# A nanobody against a Methanosarcinaceae DUF4325 protein

A phenylalanine on a helix, in the company of aliphatic side chains and several lysines, marked this site on the target, a DUF4325 domain-containing protein from Methanosarcinaceae. Every structure and effect described here was computed, and none was measured.

Target sequence: MIDTVKIRVADSVGSGFCVASGDGQRIHEAIVGAFHINKKVKLSFSEVTDLTAAFLNAAIGQLYGKFSENFIREYLSVEDLSKEDLILFKKVVDRAKGYFKNPEPYRLAVQDVIGENDE

Starting nanobody, numbered sequentially along the chain: QVQLVESGGGLVQAGGSLRLSCAVSGRTDGIFFMGWFRQAPGKEREFVAGIDLIFDKTYVADSAKGRFTISRDNAKNSVYLQMDSLKPEDTALYYCAALNTVNVDPEEILNANAYWGQGTQVTVSS

Co-folded model of the target and the binder:
């Protein structure tokens, strides 16, 4: 039996405002750390009041660039998301799956630059 | 709001195969789990197989493990049940269900506000 680590997202962020990609990156690294020592992760969104695609792309979307869909399917689960947040979560996951199945290295480099805005 | 249409049922001899399809239409943005249930005459409706629509994690009842495979096609909003090595005890009316939750507890699904299809008959002869 593989051990499961529960991560309360609001506790890790320090608030219910899960909006910044930097906070998402911290969640991402906790997930990756658990995966590397062969632990499953259950993310709880209890007490999360605001959730953004920027946060979720950093926390979850990036996983699809490091781990197979099959691995993530088996090792990651989520709970305590509202219906609206589940819709957002699903959109982020679907986009990440498509992006990393057929990545365009040129577009990845452009997205890094475009994050600087106004151009 | 959500409509489910099953197809692919029929009569088959034991050891044979069938592929059931469930086409989903309407407001599907709030659907996070789809599954197949069956009901034989005089028995309660029971879970057969399901798939969550976020991670594509599949669930198969013990009675069907190794024989039935659930899958989906995101582009067509369809869920499929491939049934191999069919037995006479698989004879039942098969229903597609769609849920607005990721909880897969069979008791909650049967008692929840799930969307159900009309069912497609599968008959397996000896």
């Amino acid at each position: 039996m593989i051990d499961t680590v529960k991560i309360r997202v609001a506790d890790s962020v320090g608030s219910g405002f899960c909006v910044a990609s930097g906070d998402g990156q911290r969640i991402h690294e906790a997930i990756v750390g658990a995966f590397h020592i062969n632990k499953k992760v259950k993310l709880s969104f209890s007490e999360v009041t605001d959730l953004t695609a920027a946060f979720l792309n950093a926390a979850i979307g990036q996983l699809y660039g490091k781990f197979s869909e099959n691995f993530i399917r088996e090792y990651l689960s989520v709970e305590d998301l509202s219906k609206e947040d589940l819709i957002l979560f699903k959109k982020v996951v679907d986009r990440a799956k498509g992006y990393f199945k057929n990545p365009e290295p040129y577009r990845l480099a452009v997205q890094d630059v475009i994050g600087e805005n106004d151009e | 709001q959500v409509q489910l249409v099953e197809s692919g049922g029929g009569l088959v001899q034991a050891g044979g195969s069938l592929r059931l399809s469930c086409a989903v239409s309407g407001r599907t943005d709030g659907i996070f789990f789809m599954g197949w249930f069956r009901q034989a005459p005089g028995k309660e409706r029971e879970f057969v197989a399901g798939i969550d629509l976020i991670f594509d994690k599949t669930y198969v009842a013990d009675s069907a493990k190794g024989r039935f495979t659930i899958s989906r096609d995101n582009a067509k909003n369809s869920v499929y049940l491939q049934m191999d090595s069919l037995k006479p005890e698989d004879t039942a009316l098969y229903y597609c269900a769609a849920l607005n939750t990721v909880n897969v507890d069979p008791e909650e699904i049967l008692n929840a506000n799930a969307y159900w299809g009309q069912g497609t008959q599968v008959t397996v002869s000896s």

That phenylalanine, target F89, met I54 and F55 of the binder's CDR2. Next along the loop, D56 paired with target K97, while F32 in CDR1 lay against target L86, I87 and K90. Each mutant was made from the best design so far, the parent.

## 1. F55N

The predicted effect of F55N on binding was strongly negative. Binder F55 had nestled among target I72, R73, L76, V78 and F89, its backbone hydrogen-bonded to R73. The mutant could not be placed reliably, probably because a small polar amide is a poor substitute for a ring in such hydrophobic surroundings.

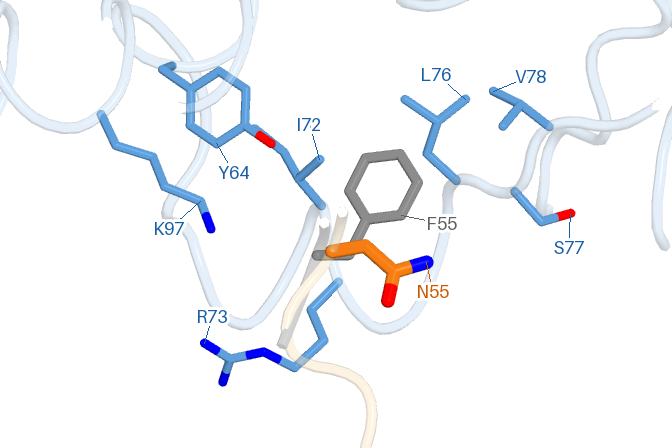
F55N laid onto the parent's pose, with the old side chain gray, the new one orange, and target residues including I72, R73, L76 and V78 blue. Here and below, any dashes link polar atoms that lie close in one sampled model; the text goes by what most predictions agree on, which may be fewer bonds.

## 2. I54V and D56P

Following I54V and D56P, the target was predicted to be bound far worse than by the parent. Binder I54 had touched target F89 and K90, and D56 had formed a salt bridge with K97 and a backbone hydrogen bond to R73. No dependable pose emerged. Valine offers less bulk, and proline removes the charge and constrains the backbone, so either could have been responsible.

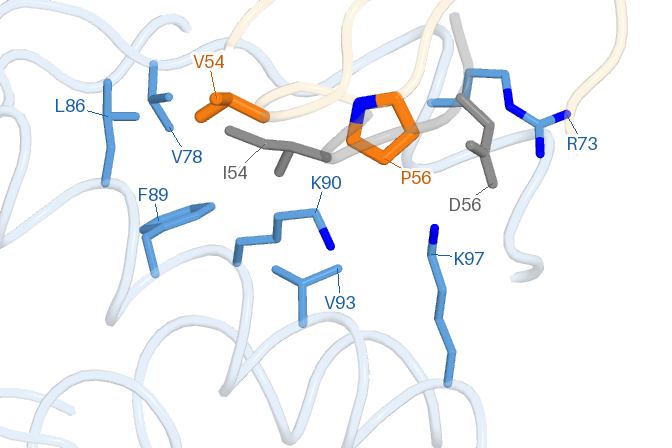
I54V and D56P on the parent's pose, with target R73, F89, K90 and K97.

## 3. F32V

The binder was changed by F32V, and modelled binding was impaired. The ring had covered target L86, I87 and K90, whereas the mutant's placement was uncertain. A short, branched valine presumably could not span that stretch of helix.

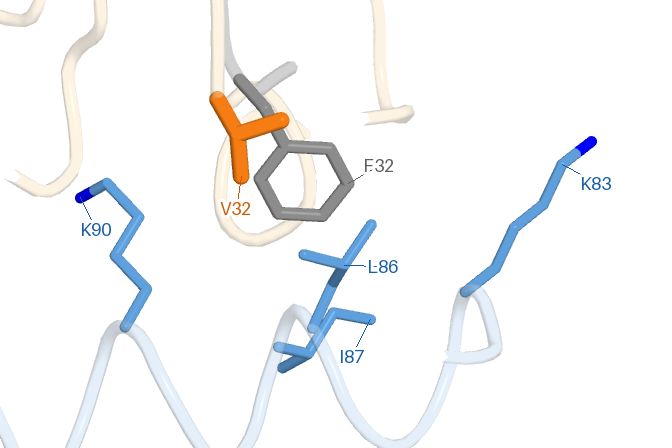
F32V beside target K83, L86, I87 and K90.

## 4. D52N and P106I

The computed effect of D52N with P106I was negative. Neither binder position made steady contact with the target before or after, but the backbone hydrogen bond from binder I54 to target K97 disappeared. That suggested an indirect disturbance of CDR2, attributable to neither mutation individually.

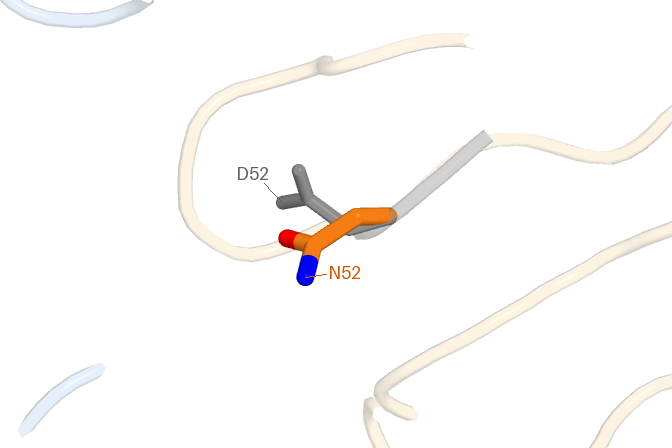
D52N, with no target residue near enough to draw.

## 5. G30Y and M34V

With G30Y and M34V, the target was expected to be bound better than by the parent. Binder G30 had made no lasting contact, but the tyrosine reached target I87, while position 34 stayed out of the interface. A ring covering a hydrophobic side chain was a plausible source of the gain, although M34V may have contributed. Both mutations entered the new parent.

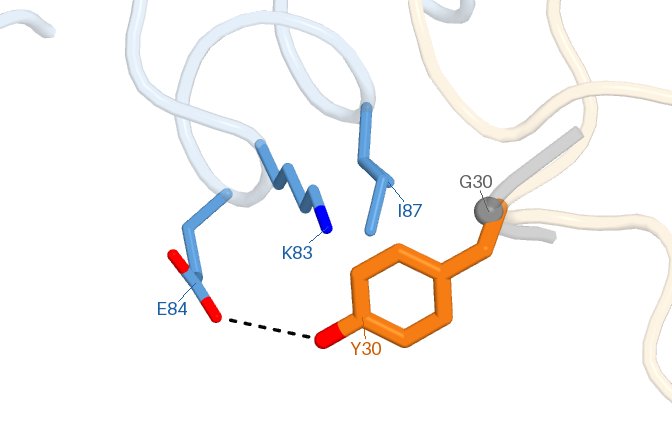
G30Y beside target K83, E84 and I87.

## 6. I54S and F55L

The mutations I54S and F55L brought a severe impairment of predicted binding. In the parent, both binder residues had leaned on target F89, and the mutant found no convincing pose. Serine gives up hydrophobic surface and leucine lacks the flat ring, so together they probably left this patch poorly covered.

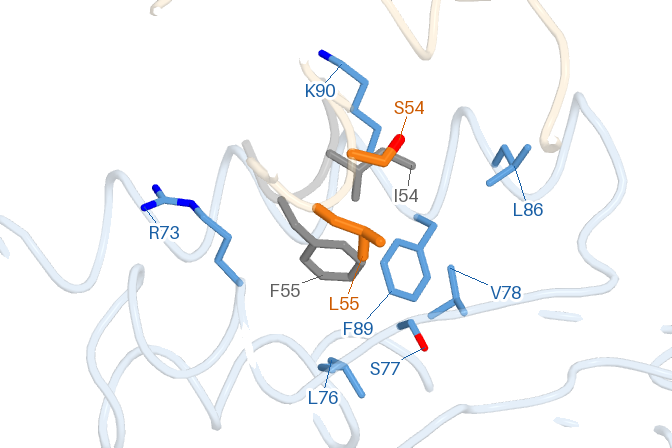
I54S and F55L on the parent's pose, with target L76, V78, F89 and K90.

## 7. F55Y

The effect of F55Y on modelled binding was strongly negative. The phenyl ring had sat against target I72, L76, V78 and F89, and merely adding a hydroxyl left the complex without a trustworthy arrangement. The likely reading was that this spot lacked either room or a hydrogen-bonding partner for a polar tip.

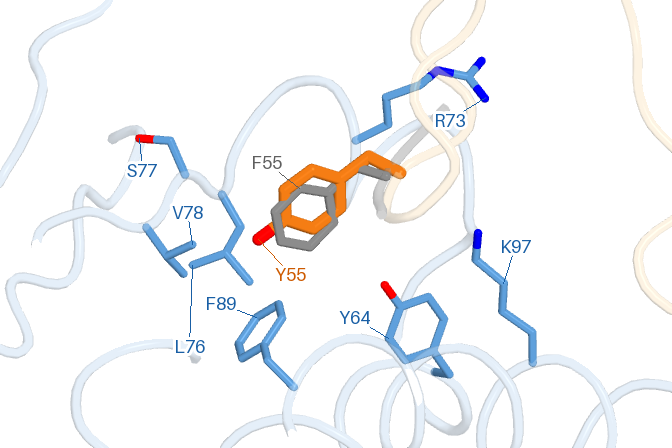
F55Y among target Y64, R73, L76, V78 and F89.

## 8. F32R

After F32R, the target was predicted to be held less well than by the parent. Where phenylalanine had rested on target L86, I87 and K90, arginine only grazed V78 and L86. The pose shifted, binder I54 lost its hydrogen bond to target K97, and binder V102 left target L86. As with valine, losing the ring's packing seemed costly, and a positive charge may also have been unwelcome near the target's lysines.

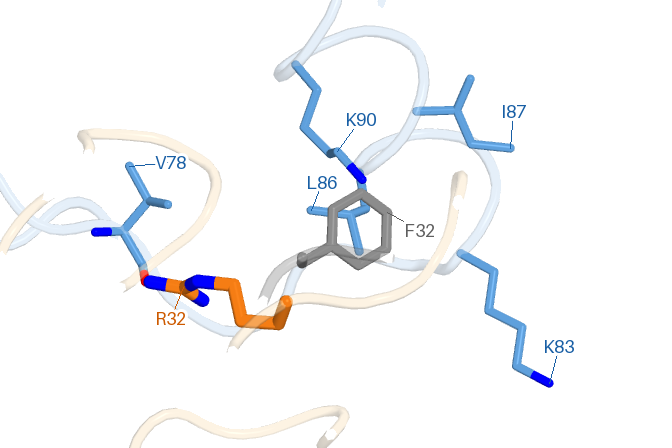
F32R with target V78, K83, L86, I87 and K90.

## 9. F55V

The binder received F55V, and a large loss of predicted binding followed. No reliable pose replaced the parent's packing against target I72, L76, V78 and F89. Valine is nonpolar but short, which suggested that this position needed size and shape as well as hydrophobicity.

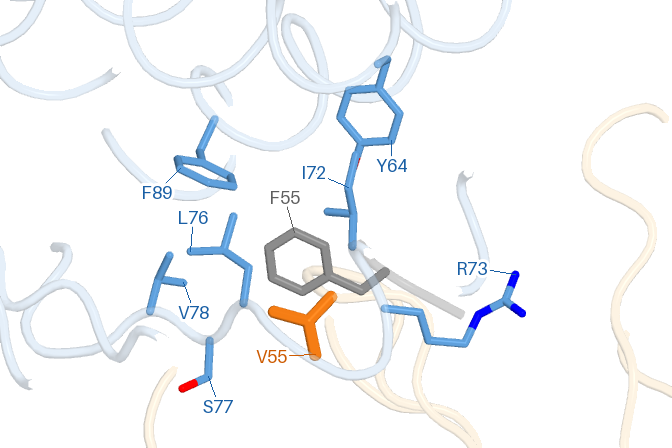
F55V on the parent's pose, with target I72, L76, V78 and F89.

## 10. F55N and D56V

The computed effect of F55N with D56V was strongly negative. The pair removed both the ring that met target F89 and the carboxylate that paired with target K97, and the mutant's position was unresolved. F55N alone had been very damaging in the starting design, so little could be learned about D56V.

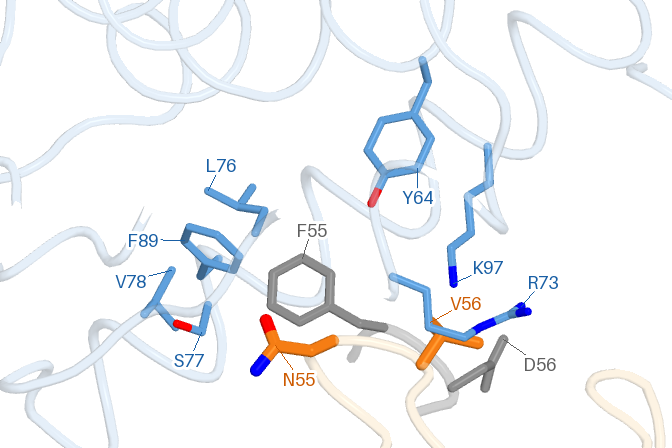
F55N and D56V on the parent's pose, with target R73, V78, F89 and K97.

## 11. N100Q

Following N100Q, the target was predicted to be bound better than by the parent. Binder N100, in CDR3, had rested against target K83. Glutamine kept that contact and added a hydrogen bond, presumably because its extra methylene brought the amide within reach of the lysine. Binder D56 also no longer sat near the like-charged target E69. This mutant became the parent.

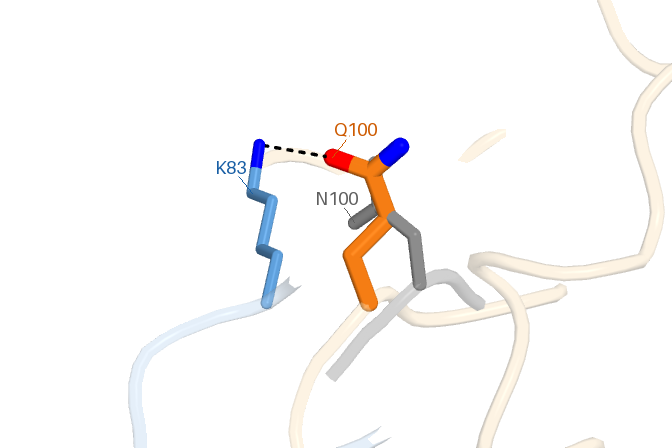
N100Q beside target K83.

## 12. D29E and V104S

The binder was altered by D29E and V104S, and modelled binding was enhanced. Binder residue 29 only brushed target I87 in either form, and residue 104 had no steady contact. Elsewhere, binder F32 gained packing against target K83, while binder V102 lost its contact with target L86. These contacts did not clearly explain the gain. Both mutations were carried forward.

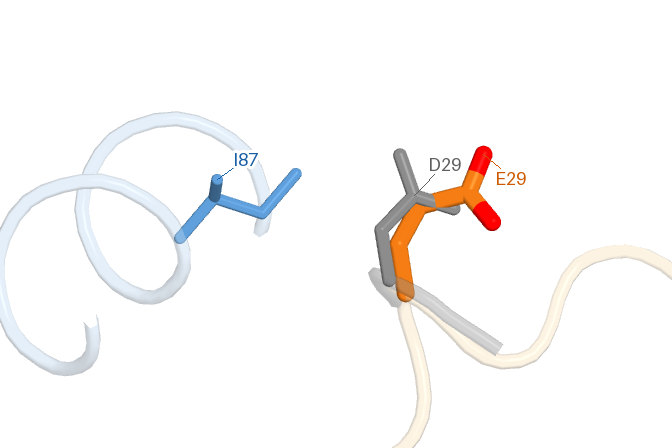
D29E beside target I87.

## 13. Y30F and F33E

The predicted effect of Y30F with F33E was strongly negative. In the parent, Y30 lay against target K83 and I87, while binder F33 had no consistent partner on the target. The mutant could not be positioned with confidence, so its contacts could not distinguish the lost hydroxyl from the added charge as the cause.

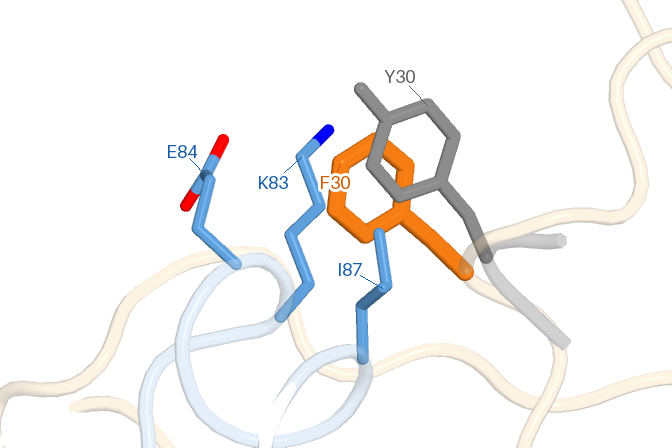
Y30F on the parent's pose, with target K83, E84 and I87.

## 14. Y30F and D52N

With Y30F and D52N, the target was expected to be bound worse than by the parent. Binder F30 retained the packing against target K83 and I87, and position 52 still made no steady contact, leaving the loss unexplained. D52N had now appeared in two unfavorable pairs, but never alone.

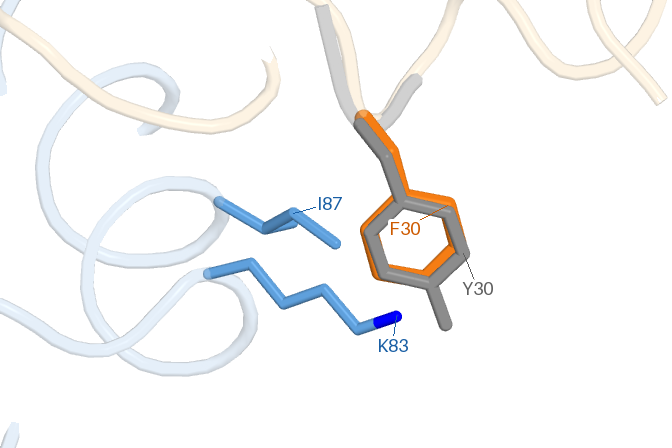
Y30F beside target K83 and I87.

## 15. F33E

The binder was changed by F33E alone, and predicted binding suffered. Neither side chain engaged the target steadily, so the phenylalanine may have supported the binder's own loops. The loss was milder than with Y30F included, hinting that the tyrosine hydroxyl mattered, at least in that background.

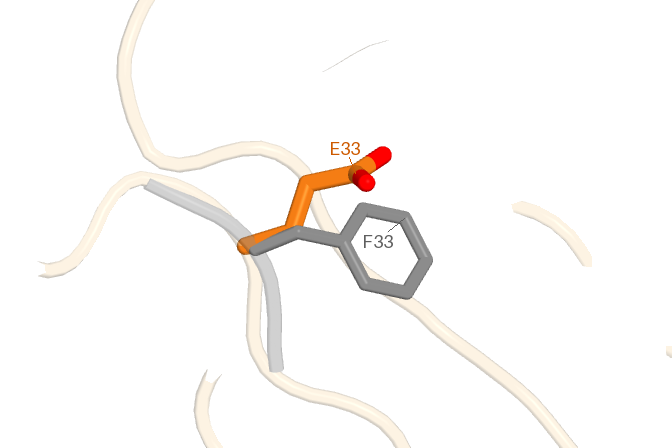
F33E, with no target residue close enough to show.

## 16. Y30W and D56E

The modelled effect of Y30W with D56E was negative. Tryptophan touched target E84 as well as K83 and I87, but binder F32 lost its contact with K83. Binder E56 formed a salt bridge with target R73, replacing aspartate's bridge to K97 and backbone hydrogen bond to R73. Either larger side chain may have upset a better arrangement.

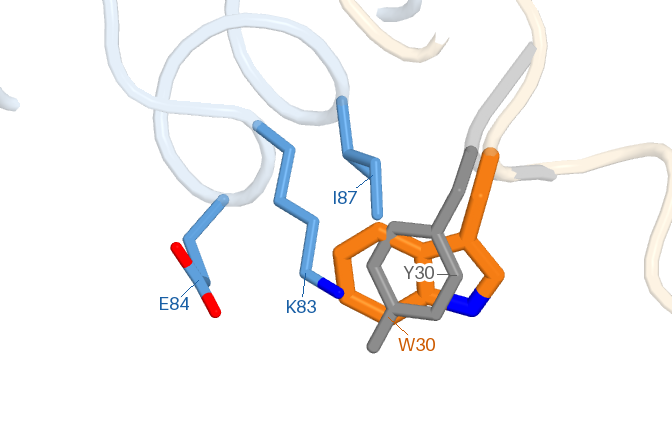
Y30W with target K83, E84 and I87.

## 17. Y30F and L99S

After Y30F and L99S, the target was predicted to be bound less well than by the parent. Binder F30 still met target K83 and I87, and position 99 had no stable target contact in either form. Binder V102, however, came away from target V78. Serine may have loosened CDR3, although the two mutations were not separated.

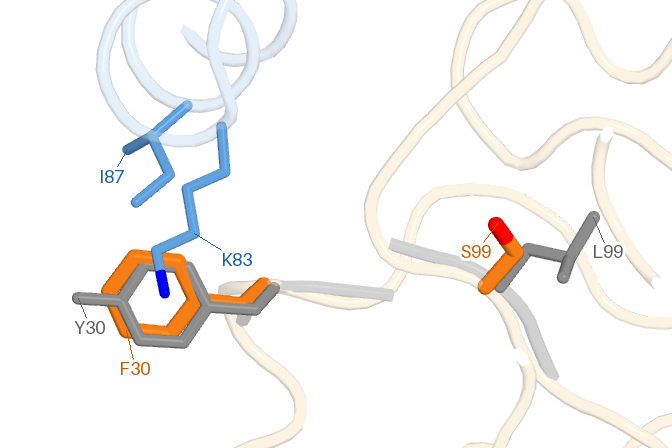
Y30F and L99S, with target K83 and I87.

## What the target wanted

The best design was mutant 12, which carried D29E, G30Y, M34V, N100Q and V104S. Its interface was modelled with confidence, and its predicted binding was far better than that of the starting nanobody.

Final sequence: QVQLVESGGGLVQAGGSLRLSCAVSGRTEYIFFVGWFRQAPGKEREFVAGIDLIFDKTYVADSAKGRFTISRDNAKNSVYLQMDSLKPEDTALYYCAALQTVNSDPEEILNANAYWGQGTQVTVSS

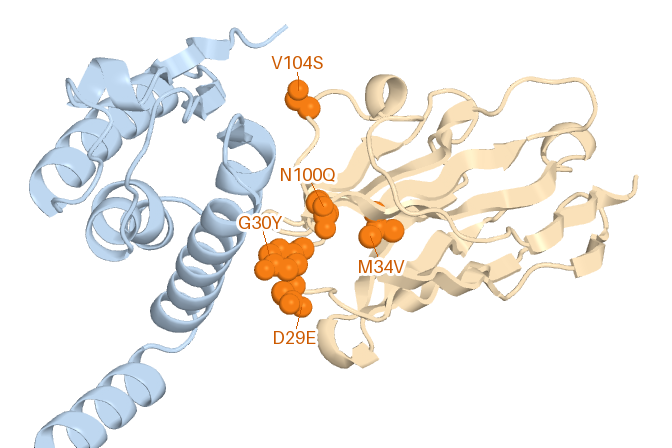
The final complex, with the target pale blue, the binder pale orange, and side chains that differ from the start as orange spheres.

The predictions favored a hydrophobic CDR2 anchor, above all phenylalanine at binder position 55 against target I72, L76, V78 and F89. Asparagine, valine and even tyrosine were poor replacements. On either side, they favored I54 against target F89, K90 and V93, and D56 paired with target K97, although these positions were only changed in double mutants.

Along the target helix from K83 to K90, the preferred binder offered aromatic rings at F32 and Y30, and a glutamine at 100 to hydrogen-bond with K83. The computed results argued against shrinking the anchoring rings, putting a positive charge at 32 or an acid at 33, and assuming that binder residues outside the interface were free to change.